Mutations in an antibody Fv against ornithine cyclodeaminase

Target, ornithine cyclodeaminase: MKRHATAHWSGNLADGTGSLTTQSGALSDHAYSFKARFEDESGTSGTNPEELLAAAHAGCFTMQLSHLLAENGTPATDLDTKCIVSVEPKDGGGFEITRSALTLTAVVEGIEQDDFDAIADKAKNGCPMSVALGAIDITLGTQLQ

Starting Fv, with VH and VL each numbered sequentially: VH: QVQLQESGPGLVAPSQSLSITCTVSGFSLTGSLINWVRQPPGKGLEWLGMIYDEEIISYNSALKSRLSISKDNSKSQVFLKMNSLHTDDTARYYCARLGSKGRIYWGQGTTLTVSS VL: DIVLTQSPASLSASVGETVTITCRASGNIDDDLAWYQQKQGKSPQLLVYYADELLDGVPSRFSGSGSGTQYSLKINSLQPDDFGSYYCQHHDLFSITFGGGTKLEIK

The two are predicted to dock like this:
Amino acid sequence: MKRHATAHWSGNLADGTGSLTTQSGALSDHAYSFKARFEDESGTSGTNPEELLAAAHAGCFTMQLSHLLAENGTPATDLDTKCIVSVEPKDGGGFEITRSALTLTAVVEGIEQDDFDAIADKAKNGCPMSVALGAIDITLGTQLQ
Amino acid sequence: QVQLQESGPGLVAPSQSLSITCTVSGFSLTGSLINWVRQPPGKGLEWLGMIYDEEIISYNSALKSRLSISKDNSKSQVFLKMNSLHTDDTARYYCARLGSKGRIYWGQGTTLTVSS
Amino acid sequence: DIVLTQSPASLSASVGETVTITCRASGNIDDDLAWYQQKQGKSPQLLVYYADELLDGVPSRFSGSGSGTQYSLKINSLQPDDFGSYYCQHHDLFSITFGGGTKLEIK
């Protein structure tokens, strides 16, 4: 199975603007820019590659975790995952993605904390996006309600 | 390995201008985030500004009208200029490279005294 | 712009005591907070990054915690070497914000 996205860019890096379009139309000529990516601390003036990666990782992890909890006989009532992707300066100049930090709040009836933690860790390590991101630091914090 | 060295005038009269040069080694100045920070005697750290390249320069908003930051990649040097000095500009001035995970690579700093 | 409000500004404690320093951000910073130690006459040194990650070589008696807008640095069993000034720090790549500092003095 294949999925695609396209990017268009006009202008120089600092003052230029771009747009992103995904196959499904979830993004359709959706704006992004250097200023929105690196200078808007609120993160609300456009999209950026880092938040798209965070969405992909959060989604992938959550689906994997849902599957593993159901296999355990303790399906989730609610799973809420936040992913924070960090962009840092690198020693040779420029920037790099260094970390994807997952935080999970879950409602799972009938599961013990230790079993939940083990299953959540298995989902973190086993989801396809985590495998693809193997070169960076991936962390998981959990809260079972 | 990562080294930053500040060089400045030491003593300057009020109303005059400050020029400080930061010479770097052990990393490429191109593509690096270089910051200027000062610390008055017995007081806290105050960020002054940063330069990434000639089009991306940020300044502390309270000081922006008096500050100019520039660099010369070929000389591995970053420059801080501050106009219209007051006695409360007396401080230790650092150049600093922002690294990964909030790490800051500090120079030793150079002391500026503003006094008649 | 994010403002960091650090407290207390000054703290006296004895060797062996446990102390906590707090830092409040004016808006959510998603754990992007560092703690620095500064000894007299020296440049600041990193202790903690990402709110709770201890830099390699920093003693385990130091710990960071918090999320959102509220963060803390805890020092268990104070040692003589721990006295000095402490700063919380946040950055967004193109600017750096420091807390006002906490001077930790021997009682």
């Amino acid at each position: 199975m294949k999925r695609h996205a396209t990017a268009h860019w006009s202008g120089n890096l600092a003052d230029g603007t771009g747009s992103l379009t995904t196959q499904s139309g979830a993004l359709s000529d959706h704006a992004y820019s250097f200023k929105a990516r690196f200078e808007d601390e609120s993160g609300t003036s456009g999209t950026n590659p880092e938040e798209l990666l965070a969405a992909a990782h959060a989604g992938c992890f959550t689906m994997q975790l849902s599957h593993l909890l159901a296999e355990n006989g303790t399906p989730a009532t609610d799973l809420d995952t936040k992913c924070i992707v960090s962009v840092e300066p690198k020693d040779g100049g420029g920037f790099e993605i260094t970390r994807s930090a997952l935080t999970l709040t879950a409602v799972v009836e009938g599961i013990e904390q230790d079993d939940f933690d083990a299953i959540a860790d298995k989902a973190k390590n086993g989801c396809p996006m985590s495998v693809a991101l193997g070169a960076i630091d991936i962390t998981l914090g959990t809260q079972l309600q | 390995q990562v080294q930053l060295q500040e060089s400045g005038p030491g003593l300057v009269a009020p109303s005059q201008s400050l020029s400080i040069t930061c010479t770097v080694s052990g990393f490429s100045l191109t593509g690096s985030l270089i910051n200027w920070v000062r610390q008055p005697p017995g007081k806290g750290l105050e960020w002054l500004g940063m330069i990434y390249d000639e089009e991306i320069i940020s300044y502390n908003s309270a000081l922006k009208s008096r500050l100019s930051i520039s660099k010369d990649n070929s000389k591995s040097q970053v420059f801080l200029k501050m106009n219209s000095l007051h006695t409360d500009d007396t401080a230790r001035y650092y150049c600093a490279r922002l690294g990964s995970k909030g790490r800051i690579y500090w120079g030793q700093g150079t002391t500026l005294t503003v006094s008649s | 712009d994010i403002v960091l409000t650090q407290s207390p500004a000054s703290l006296s404690a004895s060797v062996g005591e446990t102390v906590t320093i707090t830092c409040r951000a004016s808006g959510n910073i998603d754990d992007d907070l560092a703690w620095y130690q500064q000894k007299q006459g020296k440049s600041p040194q990193l202790l903690v990054y990402y709110a709770d990650e201890l830099l390699d070589g920093v003693p385990s008696r130091f710990s960071g915690s918090g999320s959102g807008t509220q963060y803390s640095l805890k020092i268990n069993s104070l040692q003589p070497d721990d006295f000095g000034s402490y700063y919380c720090q946040h950055h967004d790549l193109f600017s750096i914000t420091f807390g006002g500092g906490t001077k930790l003095e021997i009682k």

All structures and binding outcomes here were computed rather than measured.

1. VH G99K + K101G was predicted to reduce affinity relative to the starting Fv, the initial template. In CDR-H3, Gly99 had grazed target Glu88 and Pro89, while Lys101 made a backbone hydrogen bond to target Glu88. The variant could not be placed reliably, leaving the cause unclear.

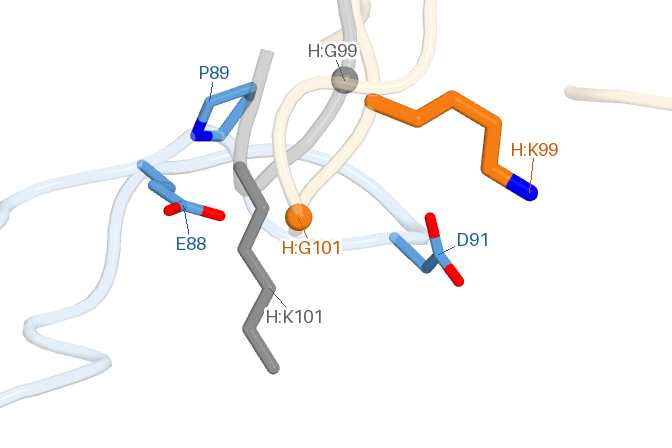
VH G99K + K101G near target Glu88, Pro89 and Asp91, with old side chains gray, new ones orange and target residues blue. Each close-up shows one of several predicted models, with close polar atoms joined by dashes; the description keeps to bonds found in a majority of the models.

2. The modeled complex suggested that VH T30S + E55V loosened binding. VH Thr30 had no stable contact, but Glu55 in CDR-H2 hydrogen-bonded to target Asn12, close to the like-charged Asp15. Valine removes that charge but cannot make the side-chain bond. No dependable pose emerged, and the template stayed.

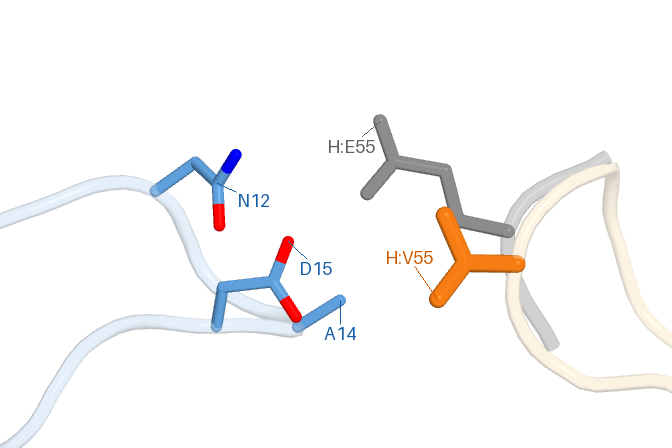
VH E55V near target Asn12, Ala14 and Asp15.

3. Judged against the template, VH G31S + VL L93W conferred diminished predicted binding. Gly31 in CDR-H1 had shared a backbone hydrogen bond with target Gly94, and Leu93 in CDR-L3 had nestled against target Phe38, Pro89 and Phe95. Either larger residue may have disturbed a close fit, but the variant's placement was uncertain.

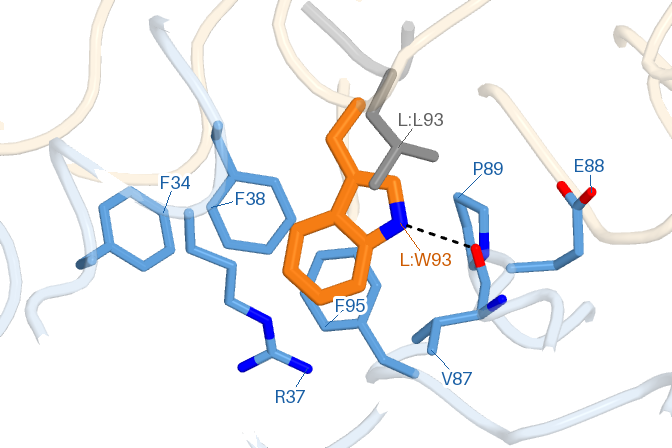
VL L93W amid target Phe34, Phe38, Pro89 and Phe95.

4. VH L33F + VL F94I was predicted to enhance affinity. In CDR-H1, Phe33 kept leucine's contact with target Pro89 and also reached Phe95. In CDR-L3, Ile94 retained target Phe38, gave up Phe34 and Phe95, and met Glu39. VH Tyr52 also gained target Gly94. An aromatic ring thus approached target Phe95 from VH instead of VL, perhaps fitting this hydrophobic surface better. The pair became the template.

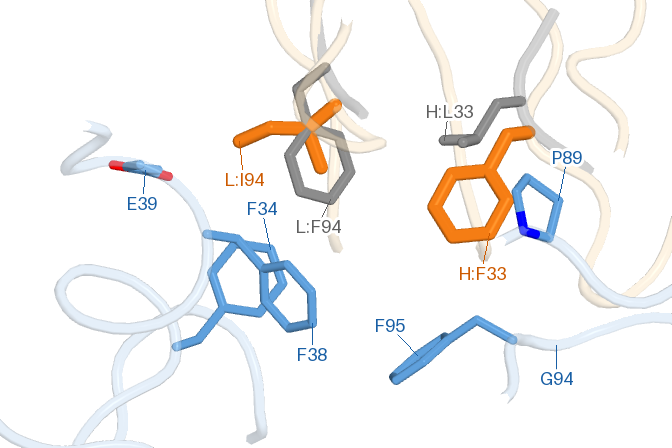
VL F94I + VH L33F with target Phe34, Phe38, Glu39, Pro89 and Phe95.

5. Modeling suggested that VH G99S + VL Y50Q greatly loosened binding. Tyr50 in CDR-L2 had lain against target Glu88 and Arg99 and hydrogen-bonded to Glu88 and Thr98. Glutamine lacks its broad, flat face, while serine may have constrained CDR-H3. Without a trustworthy pose, both explanations remained tentative.

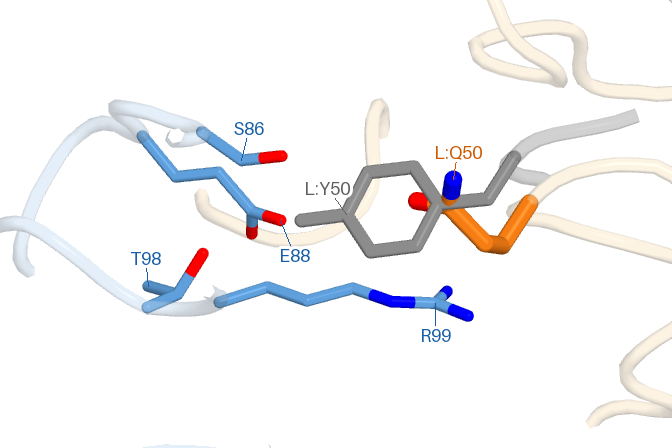
VL Y50Q near target Glu88, Thr98 and Arg99.

6. Against the template, VH G31L + VL D92G conferred sharply diminished predicted binding. Glycine removed a CDR-L3 carboxylate from beside target Glu41, but also the side chain touching it. Leucine added bulk where the VH backbone met target Gly94. The variant found no convincing placement.

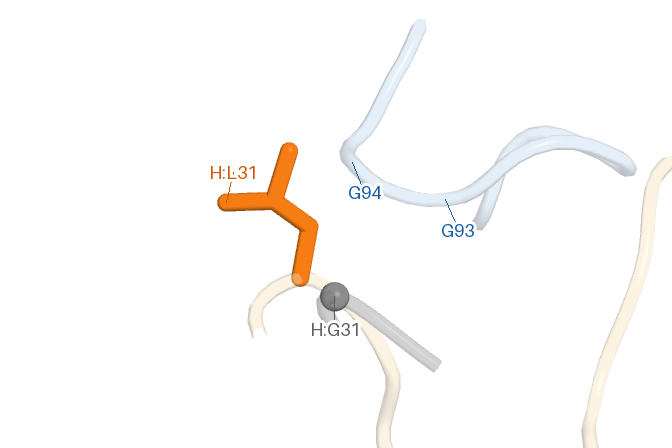
VH G31L beside target Gly93 and Gly94.

7. VH Y52M + E55D was predicted to be roughly affinity-neutral. In CDR-H2, Tyr52 had rested against target Gly94 and Phe95, whereas Met52 merely brushed Gly94. Asp55 hydrogen-bonded to target Asn12, which Glu55 only skimmed in this template. The loss and gain may have canceled, and the template was retained.

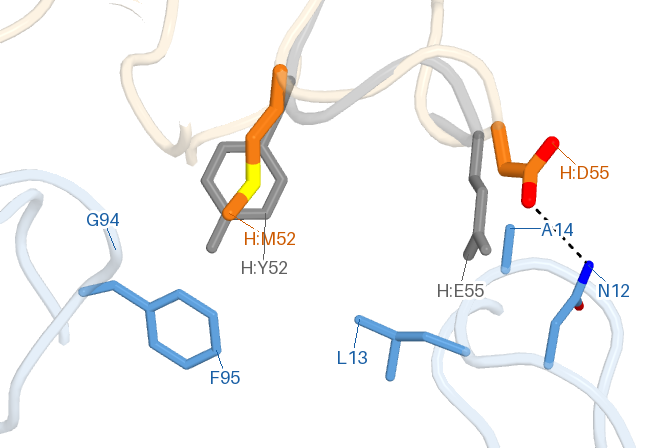
VH Y52M + E55D with target Asn12, Ala14, Gly94 and Phe95.

8. The modeled complex suggested that VH K101R + VL D92N greatly tightened binding. VH Arg101 preserved the backbone hydrogen bond to target Glu88. VL Asp92 had faced the like charge of target Glu41, whereas Asn92 hydrogen-bonded to Glu41 and the Phe38 backbone. Replacing repulsion with a similarly sized hydrogen-bond donor plausibly helped, though its share was not isolated. VL Ile94 also gained target Phe34 and VH Glu55 settled against Asn12, while VH Tyr52 lost Phe95. Both mutations entered the template.

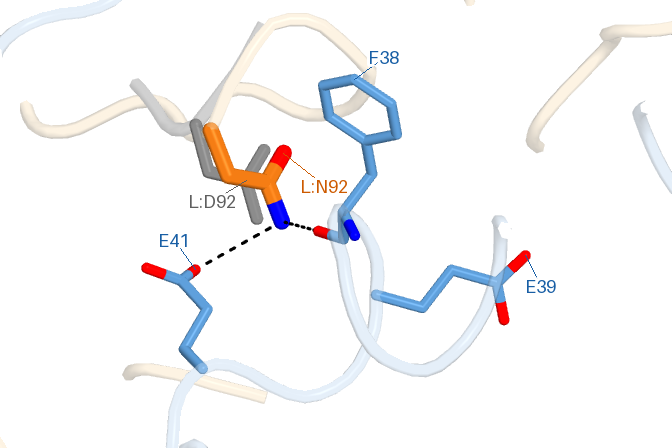
VL D92N with target Phe38, Glu39 and Glu41.

9. Judged against this template, VH E55D + L98F conferred diminished predicted binding. The shorter Asp55 only skimmed target Asn12 and Ala14, missing the bond seen in variant 7. In CDR-H3, Phe98 made weaker contact with target Pro89 than leucine had. These losses apparently outweighed VH Tyr52 regaining target Phe95 and VH Ser100 forming a backbone hydrogen bond with Pro89.

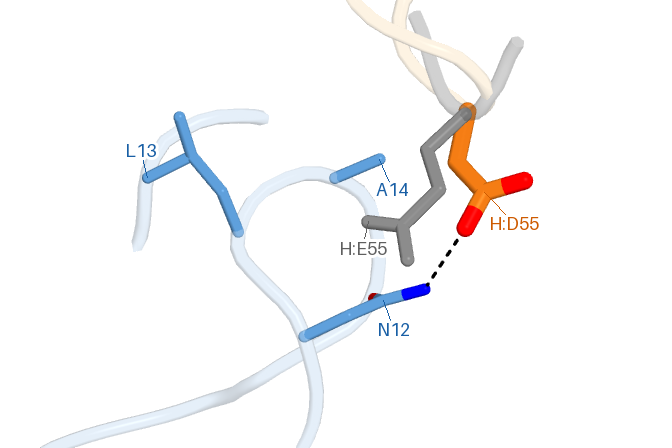
VH E55D near target Asn12, Leu13 and Ala14.

10. VH G31D + G99T was predicted to reduce affinity markedly. Asp31 kept the backbone bond to target Gly94 and added contact with Gly93, while Thr99 lightly touched target Glu88, Pro89 and Asp91. VH Glu55 and Ser100 even gained hydrogen bonds, so the contacts did not explain the result. One or both loops may have needed glycine's backbone freedom.

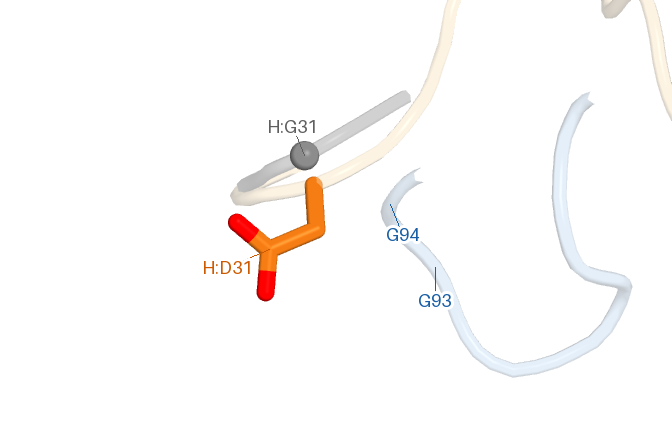
VH G31D beside target Gly93 and Gly94.

11. Modeling suggested that VH G99D + VL N92S loosened binding substantially. The shorter serine might not bridge target Glu41 and the Phe38 backbone as VL Asn92 had. Aspartate put negative charge into a loop near target Glu88 and Asp91. The pose was too uncertain to check either idea.

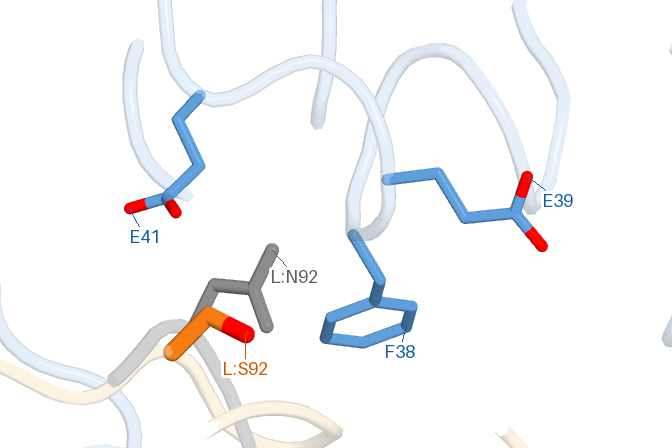
VL N92S near target Phe38, Glu39 and Glu41.

12. Compared with the template, VH I56L + R101K conferred diminished predicted binding. In CDR-H2, Leu56 kept isoleucine's contact with target Phe34 but lost Leu13, and neighboring Glu55 slipped from target Asn12. Lys101 preserved the backbone bond to target Glu88. A poorer fit against the target's Asn12 loop was plausible, although arginine's removal may also have mattered.

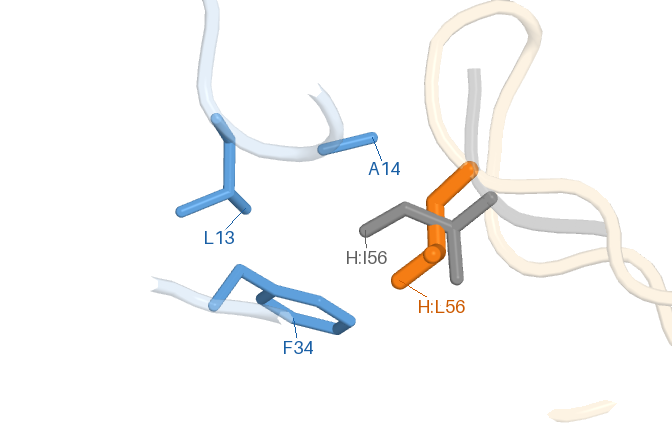
VH I56L with target Leu13, Ala14 and Phe34.

13. VH S32A + VL N92D was predicted to reduce affinity. Neither serine nor alanine at VH 32 engaged the target steadily. Restoring VL Asp92 removed the hydrogen bonds to target Glu41 and the Phe38 backbone and brought back the opposing negative charges. VL Ile2 also lost target Glu41, and VL Ile94 lost Phe34. This supported, without proving, a role for asparagine in variant 8.

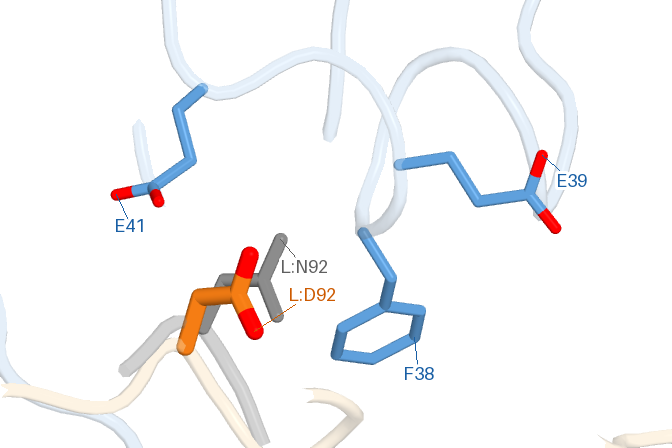
VL N92D with target Phe38, Glu39 and Glu41.

14. The modeled complex suggested that VL D30N + Y50F tightened binding. In CDR-L1, Asn30 kept contact with target Ile84 but gave up the salt bridge to Lys82. Phe50 stayed against target Glu88 and Arg99 without tyrosine's hydrogen bond to Glu88. Meanwhile, VH Glu55 gained target Leu13 and Ala14 as VH Ile56 lost Leu13. Exposed polar interactions can contribute little because water competes for them, though the contacts left the gain largely unexplained. This variant became the template.

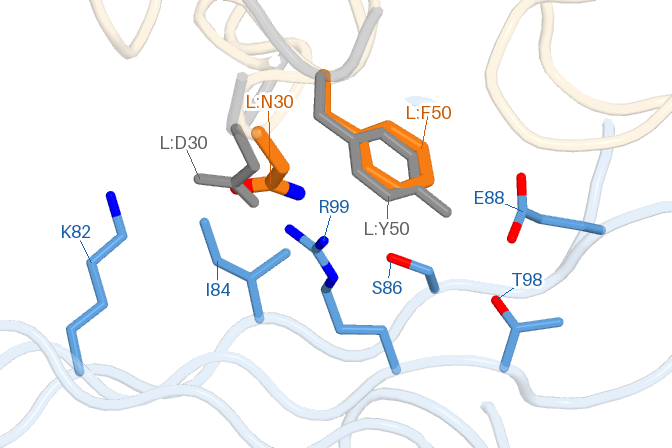
VL Y50F + D30N with target Lys82, Ile84, Glu88 and Arg99.

15. Judged against that template, VH G99L + VL I96L conferred diminished predicted binding. VH Leu99 only grazed target Pro89, as glycine had, along with Asp91. Neither residue at VL 96 made lasting target contact. VH Arg103 gained a salt bridge to target Asp91, but the extra bulk at VH 99 added little and may have strained CDR-H3.

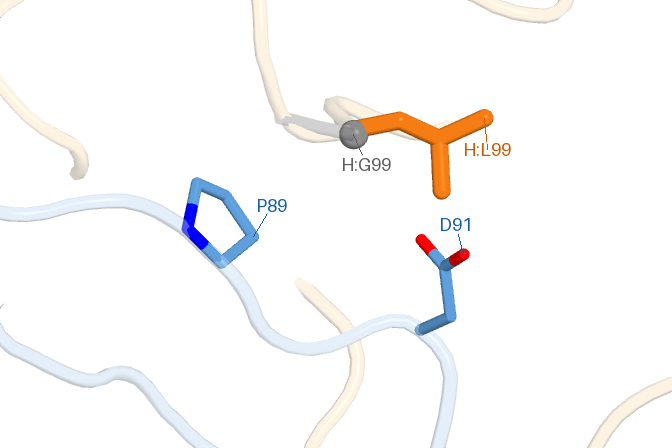
VH G99L near target Pro89 and Asp91.

16. VH G99L + VL N30D was predicted to reduce affinity. VH Leu99 again made only glancing contact, and the bridge from VH Arg103 to target Asp91 reappeared. VL Asp30 kept target Ile84 and recovered its salt bridge to Lys82, while VL His90 lost target Glu41. The added charge pairs did not rescue the variant, again casting suspicion on replacing VH Gly99.

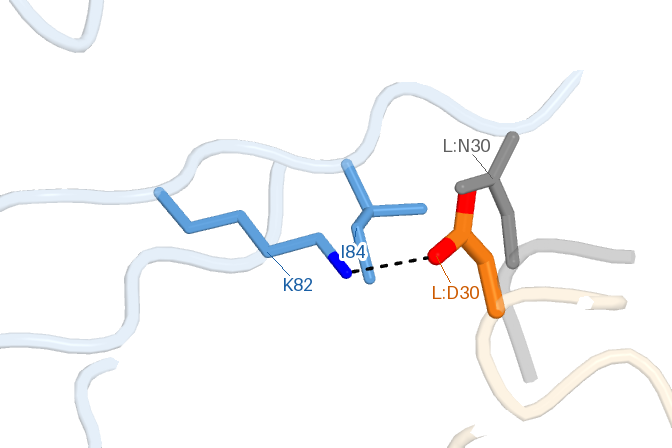
VL N30D with target Lys82 and Ile84.

Variant 14 was the best design overall, carrying VH L33F + K101R and VL D30N + Y50F + D92N + F94I. Its predicted binding was far better than that of the starting Fv, with moderate confidence in the interface.

Final Fv: VH: QVQLQESGPGLVAPSQSLSITCTVSGFSLTGSFINWVRQPPGKGLEWLGMIYDEEIISYNSALKSRLSISKDNSKSQVFLKMNSLHTDDTARYYCARLGSRGRIYWGQGTTLTVSS VL: DIVLTQSPASLSASVGETVTITCRASGNINDDLAWYQQKQGKSPQLLVYFADELLDGVPSRFSGSGSGTQYSLKINSLQPDDFGSYYCQHHNLISITFGGGTKLEIK

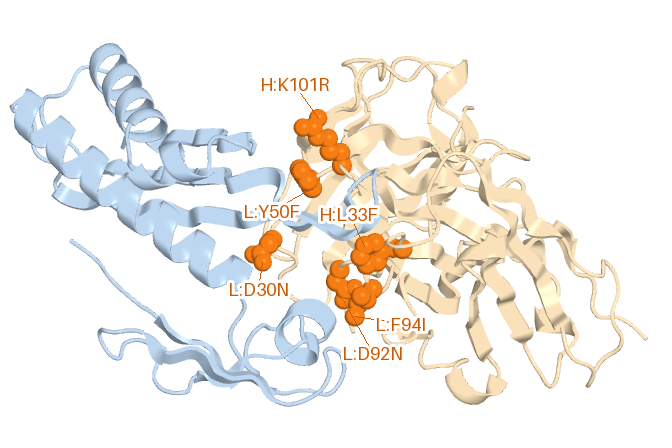
The final complex, with the target pale blue, the Fv pale orange and side chains that differ from the start as orange spheres.

The predictions favored a hydrophobic center, with VH Phe33, Ile56 and Leu98 and VL Leu93 and Ile94 covering target Phe34, Phe38, Pro89 and Phe95. Around it, they favored a neutral hydrogen-bond donor at VL 92 for target Glu41, an aromatic ring at VL 50 against target Glu88 and Arg99, and glutamate's reach at VH 55 toward target Asn12. VH Arg101 and VL Asn30 accompanied predicted gains, and backbone hydrogen bonds tied VH 31 and 101 to target Gly94 and Glu88.

They disfavored negative charge beside target Glu41, larger aromatics at VH 98 or VL 93, and every variant replacing VH Gly31 or Gly99, even when new hydrogen bonds or salt bridges formed. Because mutations always came in pairs, each single-position preference remained an inference.